Design review of a minibinder against a bacterial antitoxin

Target antitoxin: MTTKFIGMKEFRANIATYTKRAKELNVRFVIIKKNVPVLEVYPIDEKEFVLEKLKKDVAKAREQAMEGKVYTQKEILAEFGLS

Starting binder: QPIVFKLLSRDEEDAEEAIEAIADFLKDNSGLSPEEVEAIRESLRDAVRNGDEPGPYVAVHIQ

Backbone model:
Amino acid sequence: MTTKFIGMKEFRANIATYTKRAKELNVRFVIIKKNVPVLEVYPIDEKEFVLEKLKKDVAKAREQAMEGKVYTQKEILAEFGLS
Amino acid sequence: QPIVFKLLSRDEEDAEEAIEAIADFLKDNSGLSPEEVEAIRESLRDAVRNGDEPGPYVAVHIQ
Repeated sequence: MTTKFIGMKEFRANIATYTKRAKELNVRFVIIKKNVPVLEVYPIDEKEFVLEKLKKDVAKAREQAMEGKVYTQKEILAEFGLS
Repeated sequence: QPIVFKLLSRDEEDAEEAIEAIADFLKDNSGLSPEEVEAIRESLRDAVRNGDEPGPYVAVHIQ
């Protein structure tokens, strides 16, 4: 995955464009403010996303914020064909 | 395809600006309600305060 740097001002003016590029070109953008990295934006695949959600406390916060489906451990394992 | 937004700065002022940028994006580029966007802001802010792990992050579906 290639890493590219952009300024915060440029990123905020063109957020949708850079987010779409990150997805389409498989690029990691590092957003810089005053030569300091403050934000990183990159795509992940669906399997990695599900595994991260299962492993981390951050999954709880994302579930609350996103109003997305909540999977039990059994549902996740069944979806991966493990149970 | 999910997108990850990961905070890289430990400075509270820079982190807040990055969180605002994430919130701006979600308002216009996701199906999330204002309440859901606010919940994400709170979650990221709390994660920064708690100092857990290499940088707080959120992953979202935006299509």

All structures and binding effects described here were predicted by computer, and none was measured in the laboratory.

Step 1. Ile3→Met/Ala21→Leu/Glu36→Lys left computed binding about unchanged. In the binder's first strand, Met3 kept target Lys23 and Pro43 but traded Thr19 for Tyr42. In its first helix, Leu21 reached target Met8 as well as Arg12, which alanine already touched. Position 36, in the second helix, had no lasting contact either way. The starting design remained the template, the best design so far and the basis for the next step.

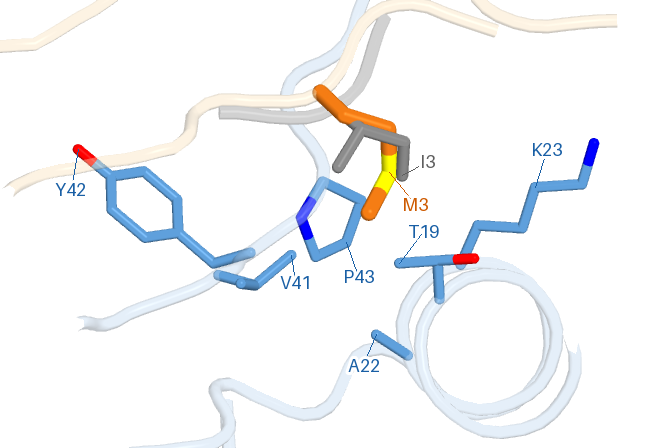
Ile3→Met near target Thr19, Lys23, Tyr42 and Pro43, with the old side chain gray, the new one orange and target residues blue. Here and below, any dashes link polar atoms that lie close in one sampled model; only those that persist from model to model count as bonds in the text.

Step 2. Asp14→Tyr/Val60→Leu was predicted to be harmless, and the template stayed. Asp14, in the first helix, had formed a salt bridge with target Lys33 and touched Val38. Tyrosine instead lay against Lys33, Val36 and Val38, so added packing may have offset the lost charge pair. Leu60, in the second strand, only grazed target Phe49.

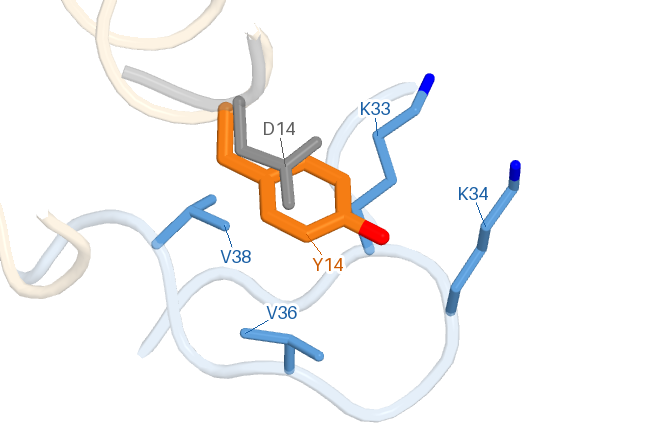
Asp14→Tyr beside target Lys33, Val36 and Val38.

Step 3. Glu12→Ser/Glu53→Ser/Val60→Ala scored level with the template and was not kept. Positions 12, in the first helix, and 53, in a loop, made no consistent target contact before or after. Ala60 brushed target Phe49, as leucine had. These side chains apparently contributed little to the interface.

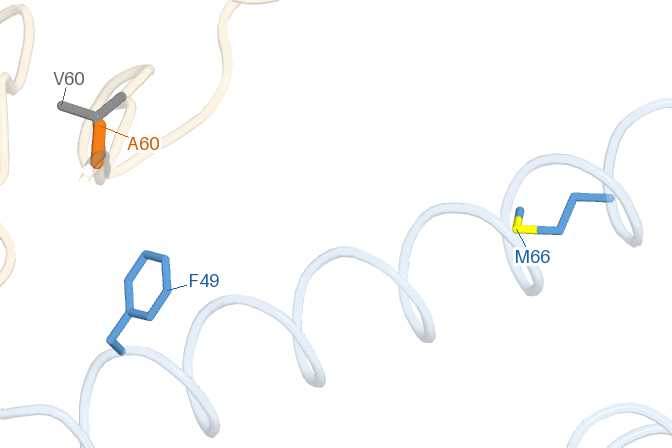
Val60→Ala with target Phe49 and Met66.

Step 4. With Leu8→Phe/Glu53→Asp, computed binding held steady, so the template stood. In the loop after the first strand, Phe8 covered target Pro37 through Glu40 just as leucine had, and retained the backbone hydrogen bond to Val38. The larger ring found no new partner, and Asp53 stayed clear of the target.

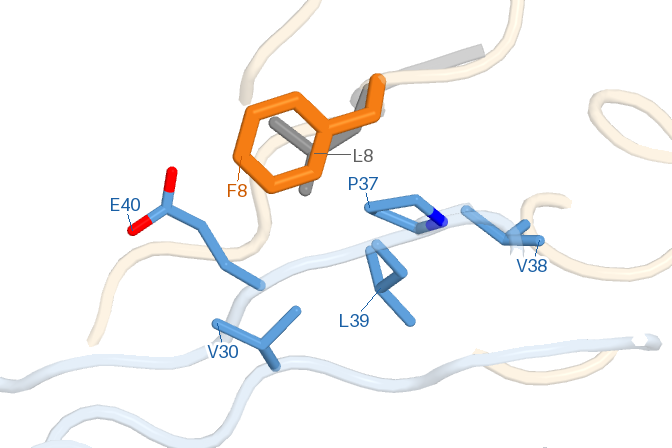
Leu8→Phe against target Pro37, Val38, Leu39 and Glu40.

Step 5. Gln1→Val/Asp14→Gln/Phe25→Tyr made no appreciable difference to predicted binding and was dropped. At the N-terminus, valine only skimmed target Lys23 and Pro43, where glutamine had rested. Gln14 gave up the salt bridge to target Lys33 and moved from Val38 to Val36. Tyr25, in the first helix, kept the ring's contacts with target Ile15, Ala16 and Thr19, suggesting room for a hydroxyl.

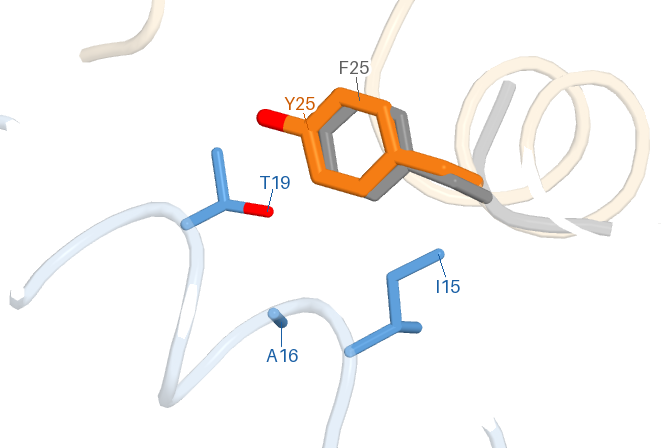
Phe25→Tyr near target Ile15, Ala16 and Thr19, with the old binder laid onto the new pose.

Step 6. Val4→Ile/Lys6→Pro was predicted to destabilize the complex severely and was rejected. In the template, these first-strand residues made backbone hydrogen bonds with target Tyr42 and Glu40, respectively, pairing the binder's strand with the target's. The variant could not be placed reliably. Proline was the likelier cause, since it lacks an amide hydrogen and fits poorly in a paired strand, but the two substitutions were not separated.

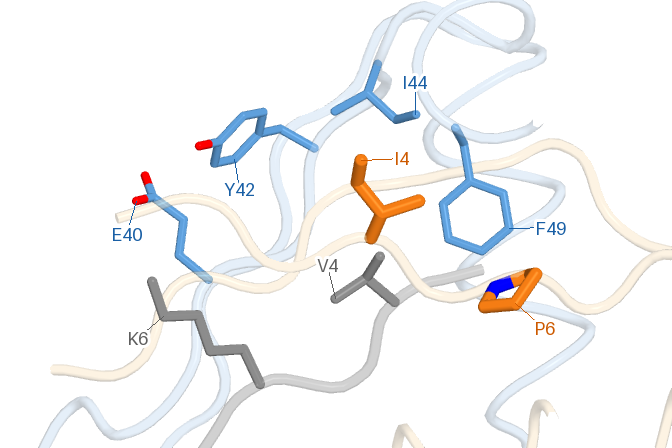
Val4→Ile/Lys6→Pro with target Glu40, Tyr42 and Ile44.

Step 7. Phe5→Asn/Tyr57→Ile/Gln63→Val scored far below the template and was discarded. Phe5, in the first strand, had packed against target Val41, and Tyr57, in the second, had hydrogen-bonded to target Glu52. The C-terminal Gln63 had no regular partner. No dependable binding arrangement emerged. Putting a small polar residue in place of the hydrophobic ring at position 5 was one plausible cause.

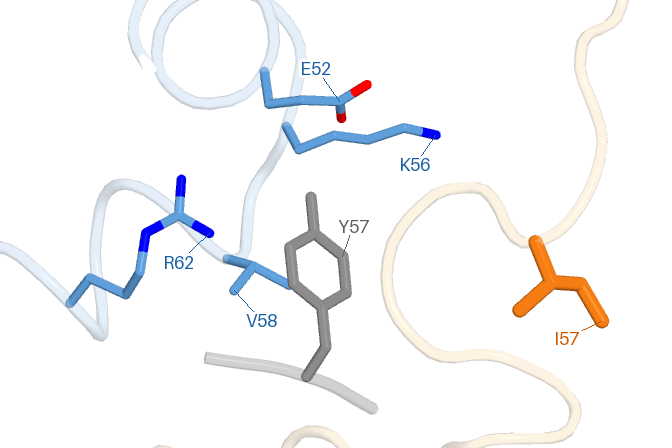
Tyr57→Ile near target Glu52 and Lys56, with the variant laid onto the earlier design's pose.

Step 8. Phe5→Met/Asp14→Lys/Gln63→Phe proved neutral in the prediction, leaving the template in place. Met5 preserved the contact with target Val41, suggesting that a sizeable hydrophobic side chain could serve without being aromatic. Lys14 lay against target Val36 and Val38, and the salt bridge to Lys33 again appeared dispensable. Phe63 made only glancing contact with target Lys23.

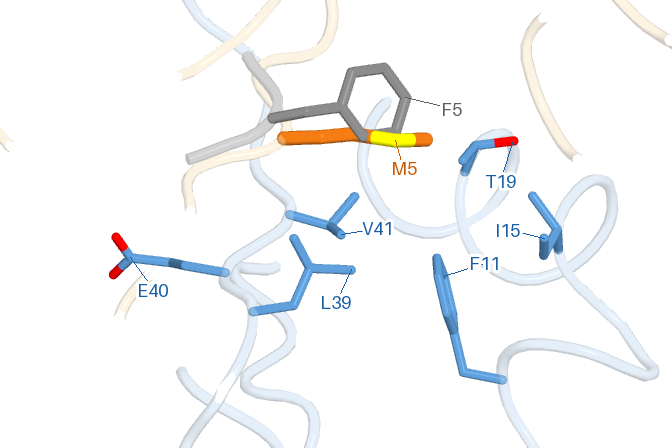
Phe5→Met among target Phe11, Ile15, Thr19, Leu39 and Val41.

Step 9. Computed binding barely moved with Ile3→Val/Val4→Arg/Glu36→Leu, which was not adopted. The shorter Val3 kept target Thr19 but lost Lys23 and Pro43. Arg4 maintained the strand pairing and the packing against target Tyr42 and Ile44, adding a hydrogen bond to Tyr42 and a salt bridge to Glu48. Leu36 just reached target Phe80. Gains at position 4 and losses at position 3 may have cancelled.

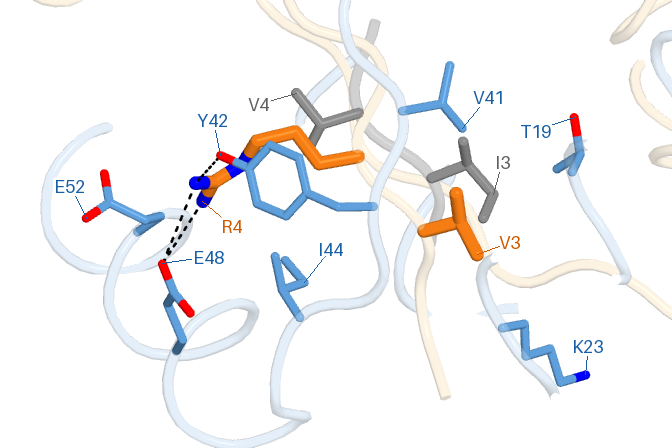
Ile3→Val/Val4→Arg with target Thr19, Lys23, Tyr42, Ile44 and Glu48.

Step 10. Glu20→Arg/Tyr57→Met/Ala59→Gly was predicted to be harmless but brought no gain, and the template was retained. Arg20, in the first helix, put a positive charge near target Arg12, which glutamate had only grazed. In the second strand, Met57 lost the hydrogen bond to target Glu52, and Gly59 lost most of the contact with Phe49. Neither interaction seemed essential, which pointed further toward position 5 as the problem in step 7.

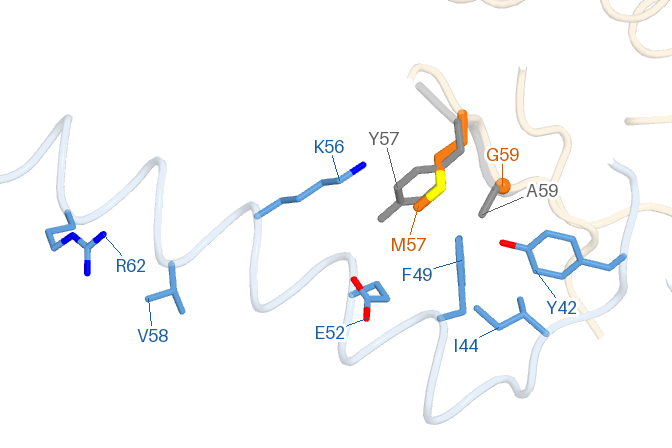
Tyr57→Met/Ala59→Gly near target Tyr42, Phe49, Glu52 and Lys56.

Step 11. Computed binding went up with Lys6→Arg/Ile22→Thr, and this design became the template. Arg6 kept lysine's backbone hydrogen bond and packing with target Glu40, while adding a salt bridge to that residue and a hydrogen bond to Tyr42. Position 22, in the first helix, remained in marginal contact with target Leu39. Nearby, binder Phe5 gained target Thr19 and Ala21 gained Phe11. Arginine's broad guanidinium group, able to engage two neighbors at once, probably explained the gain, though it was not tested alone.

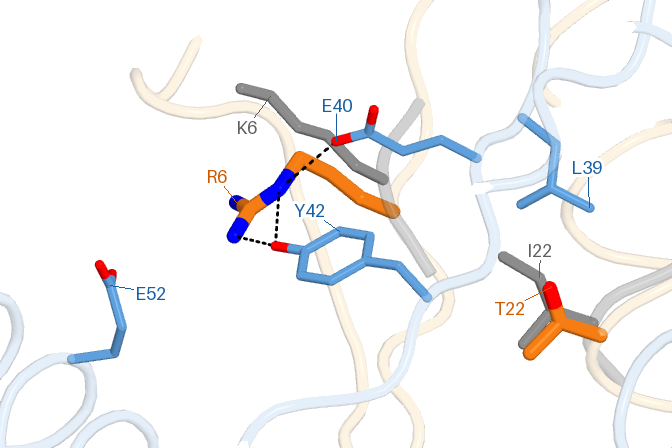
Lys6→Arg/Ile22→Thr with target Leu39, Glu40 and Tyr42.

Step 12. Ile3→Glu/Leu7→Val scored on a par with the new template and was not carried forward. Glu3 still lay against target Thr19, Tyr42 and Pro43, and replaced packing against Lys23 with a hydrogen bond to its backbone. This site evidently accepted a charged residue. At position 7, also in the first strand, valine touched target Val38 and Leu39 as lightly as leucine had.

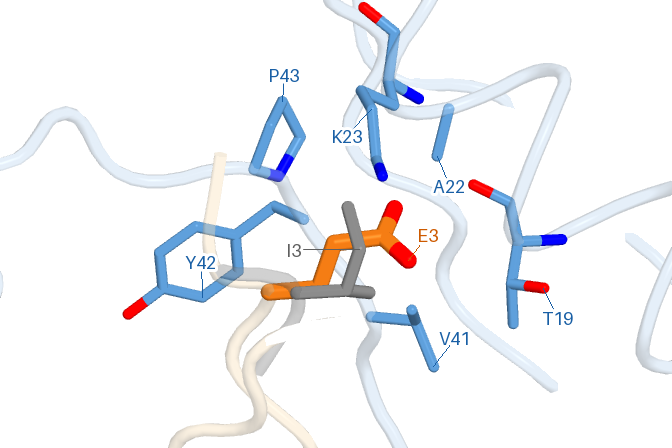
Ile3→Glu beside target Thr19, Lys23, Tyr42 and Pro43.

Step 13. Arg6→Asn/Ala21→Lys sent computed binding sharply down and was rejected. Asn6 kept the strand pairing and hydrogen-bonded to target Glu40, but lost the salt bridge and the bond to Tyr42. Lys21 exchanged target Phe11 for Ile15 and remained against Arg12, whose salt bridge with binder Asp24 disappeared. Both the missing charge at position 6 and a new positive charge in the greasy patch beside target Arg12 could have contributed.

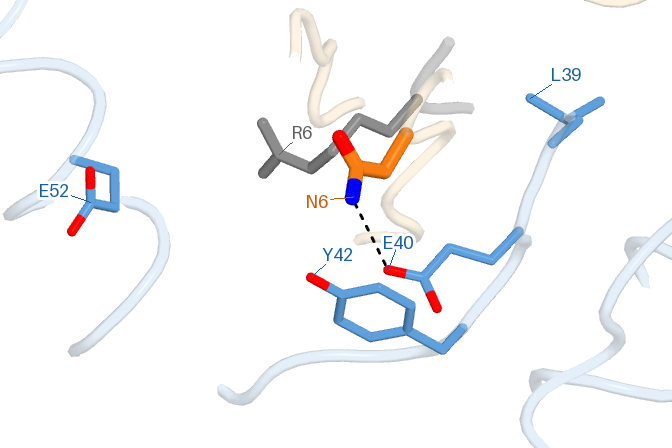
Arg6→Asn with target Glu40 and Tyr42.

Step 14. Leu7→Ile/Glu17→Lys had little predicted effect, and the template did not change. Ile7 stayed at the fringe of target Val38 and Leu39. Glu17, in the first helix, had formed salt bridges with target Arg12 and Lys33 and touched Met8, whereas lysine only rested against Lys33. The contacts did not explain why this charge reversal cost so little.

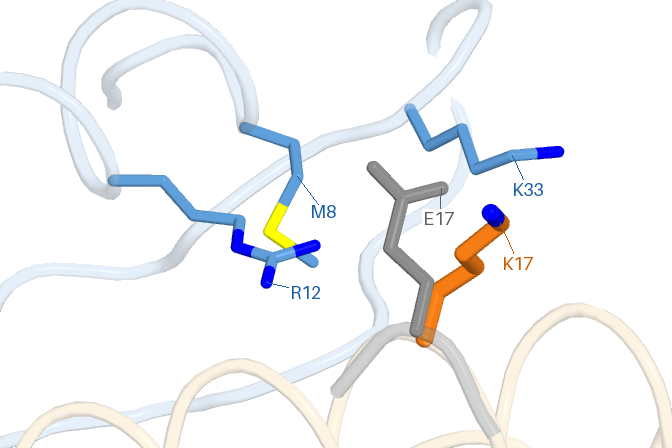
Glu17→Lys near target Met8, Arg12 and Lys33.

Step 15. Phe5→Ser/Ala18→Tyr/Glu20→Tyr was predicted to be very harmful and was set aside. In the template, Phe5 packed against target Thr19, Leu39 and Val41, while in the first helix Ala18 sat against Leu39 and Glu20 grazed Arg12. The variant's position on the target was uncertain. Serine may have left a hydrophobic cavity, and Tyr18 may have crowded a space suited to alanine.

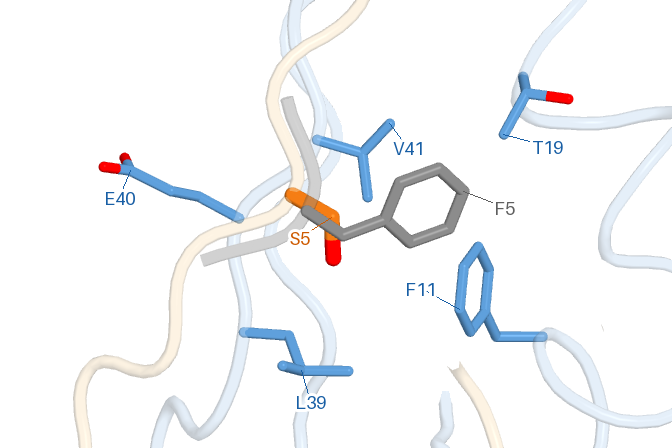
Phe5→Ser among target Thr19, Leu39 and Val41.

Step 16. Gln1→Asn/Phe5→Asn fell far below the template in predicted binding and was discarded. Gln1 had touched only target Pro43, whereas Phe5 had spanned Thr19, Leu39 and Val41. Again there was no trustworthy model of the complex. Because position 1 had accepted valine in step 5, this was the strongest indication that position 5 needed hydrophobic bulk.

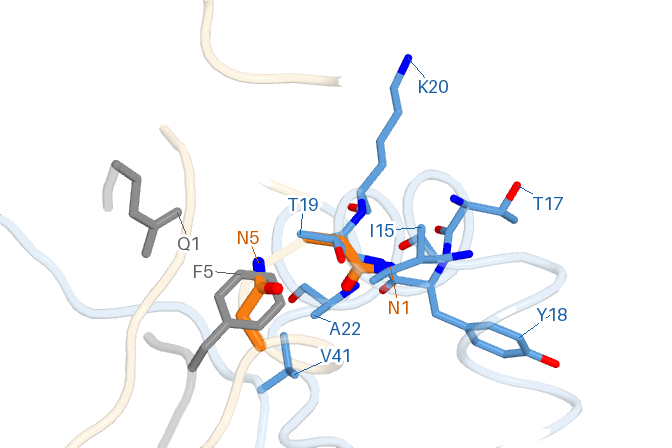
Gln1→Asn/Phe5→Asn near target Ile15, Thr19 and Val41, with the variant laid onto the earlier design's pose.

Step 17. Gln1→Ser/Val4→Ile/Ala21→Leu was predicted to stabilize the complex and became the template. Ser1 gave up target Pro43 and made only faint contacts. Ile4 kept valine's interactions with target Tyr42 and Ile44, supporting proline as the cause of the loss in step 6. Leu21 added target Met8 and Leu39 to alanine's Phe11 and Arg12, although binder Glu17 lost its salt bridge to Arg12. Fuller hydrophobic packing was a plausible reason for the gain. However, Leu21 had reached fewer residues and brought no net benefit in step 1, so its value may have depended on the accompanying substitutions.

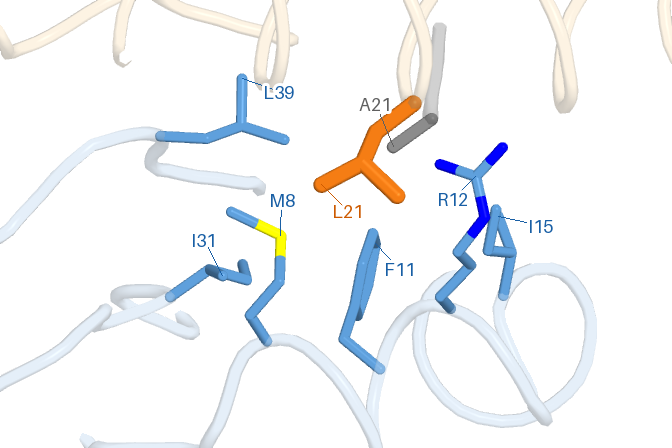
Ala21→Leu among target Met8, Phe11, Arg12 and Leu39.

Step 18. Leu8→Met/Ala39→Glu scored about the same as the template and was not kept. Met8 preserved leucine's contacts with target Pro37 through Glu40, including the backbone bond to Val38, and extended to Val30. Position 39, in the binder's second helix, had no persistent contact before or after. The binder shifted on the target, with no predicted benefit.

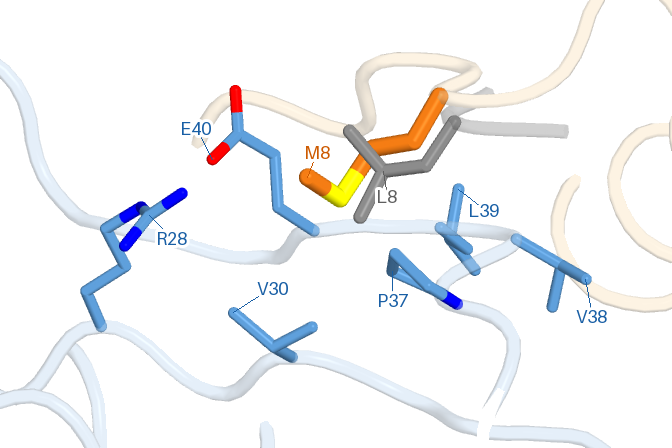
Leu8→Met against target Val30, Pro37, Val38, Leu39 and Glu40.

The best design was that of step 17. It carried Gln1→Ser/Val4→Ile/Lys6→Arg/Ala21→Leu/Ile22→Thr, scored above the start and had a confidently predicted interface.

Final binder: SPIIFRLLSRDEEDAEEAIELTADFLKDNSGLSPEEVEAIRESLRDAVRNGDEPGPYVAVHIQ

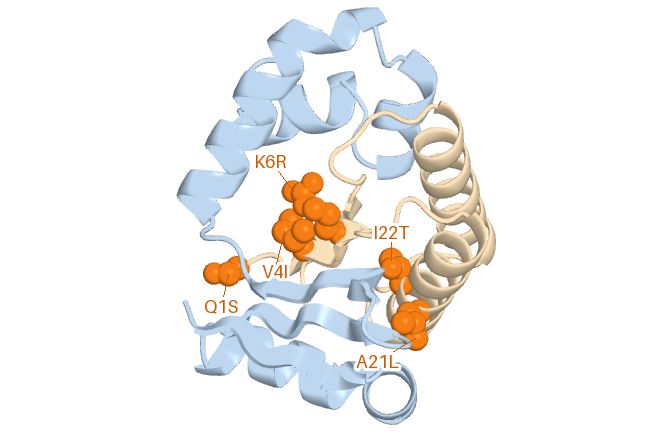
The final complex, with the target pale blue, the binder pale orange and side chains that differ from the start as orange spheres.

For this target, the predictions favor an unbroken strand pairing, in which binder positions 2, 4, 6 and 8 make backbone hydrogen bonds with target Ile44, Tyr42, Glu40 and Val38. Along that strand they favor a large hydrophobic residue at position 5, facing target Thr19, Leu39 and Val41, and arginine at position 6, facing Glu40 and Tyr42. Isoleucine or valine suited position 4, which also accepted arginine, while leucine, phenylalanine and methionine all served at position 8.

On the binder's first helix, the best model placed alanine at 18, leucine at 21 and an aromatic ring at 25 against the target's largely hydrophobic surface of Met8, Phe11, Ile15, Thr19 and Leu39, with Asp24 paired to target Arg12. Binder positions 3, 14 and 17 and the second strand tolerated varied chemistry, and extra contacts alone often brought no predicted gain.

The predictions argue against small polar residues at position 5 and proline at position 6. Asparagine at 6, lysine at 21 and tyrosine at 18 also warrant caution, although each appeared only alongside another suspect substitution.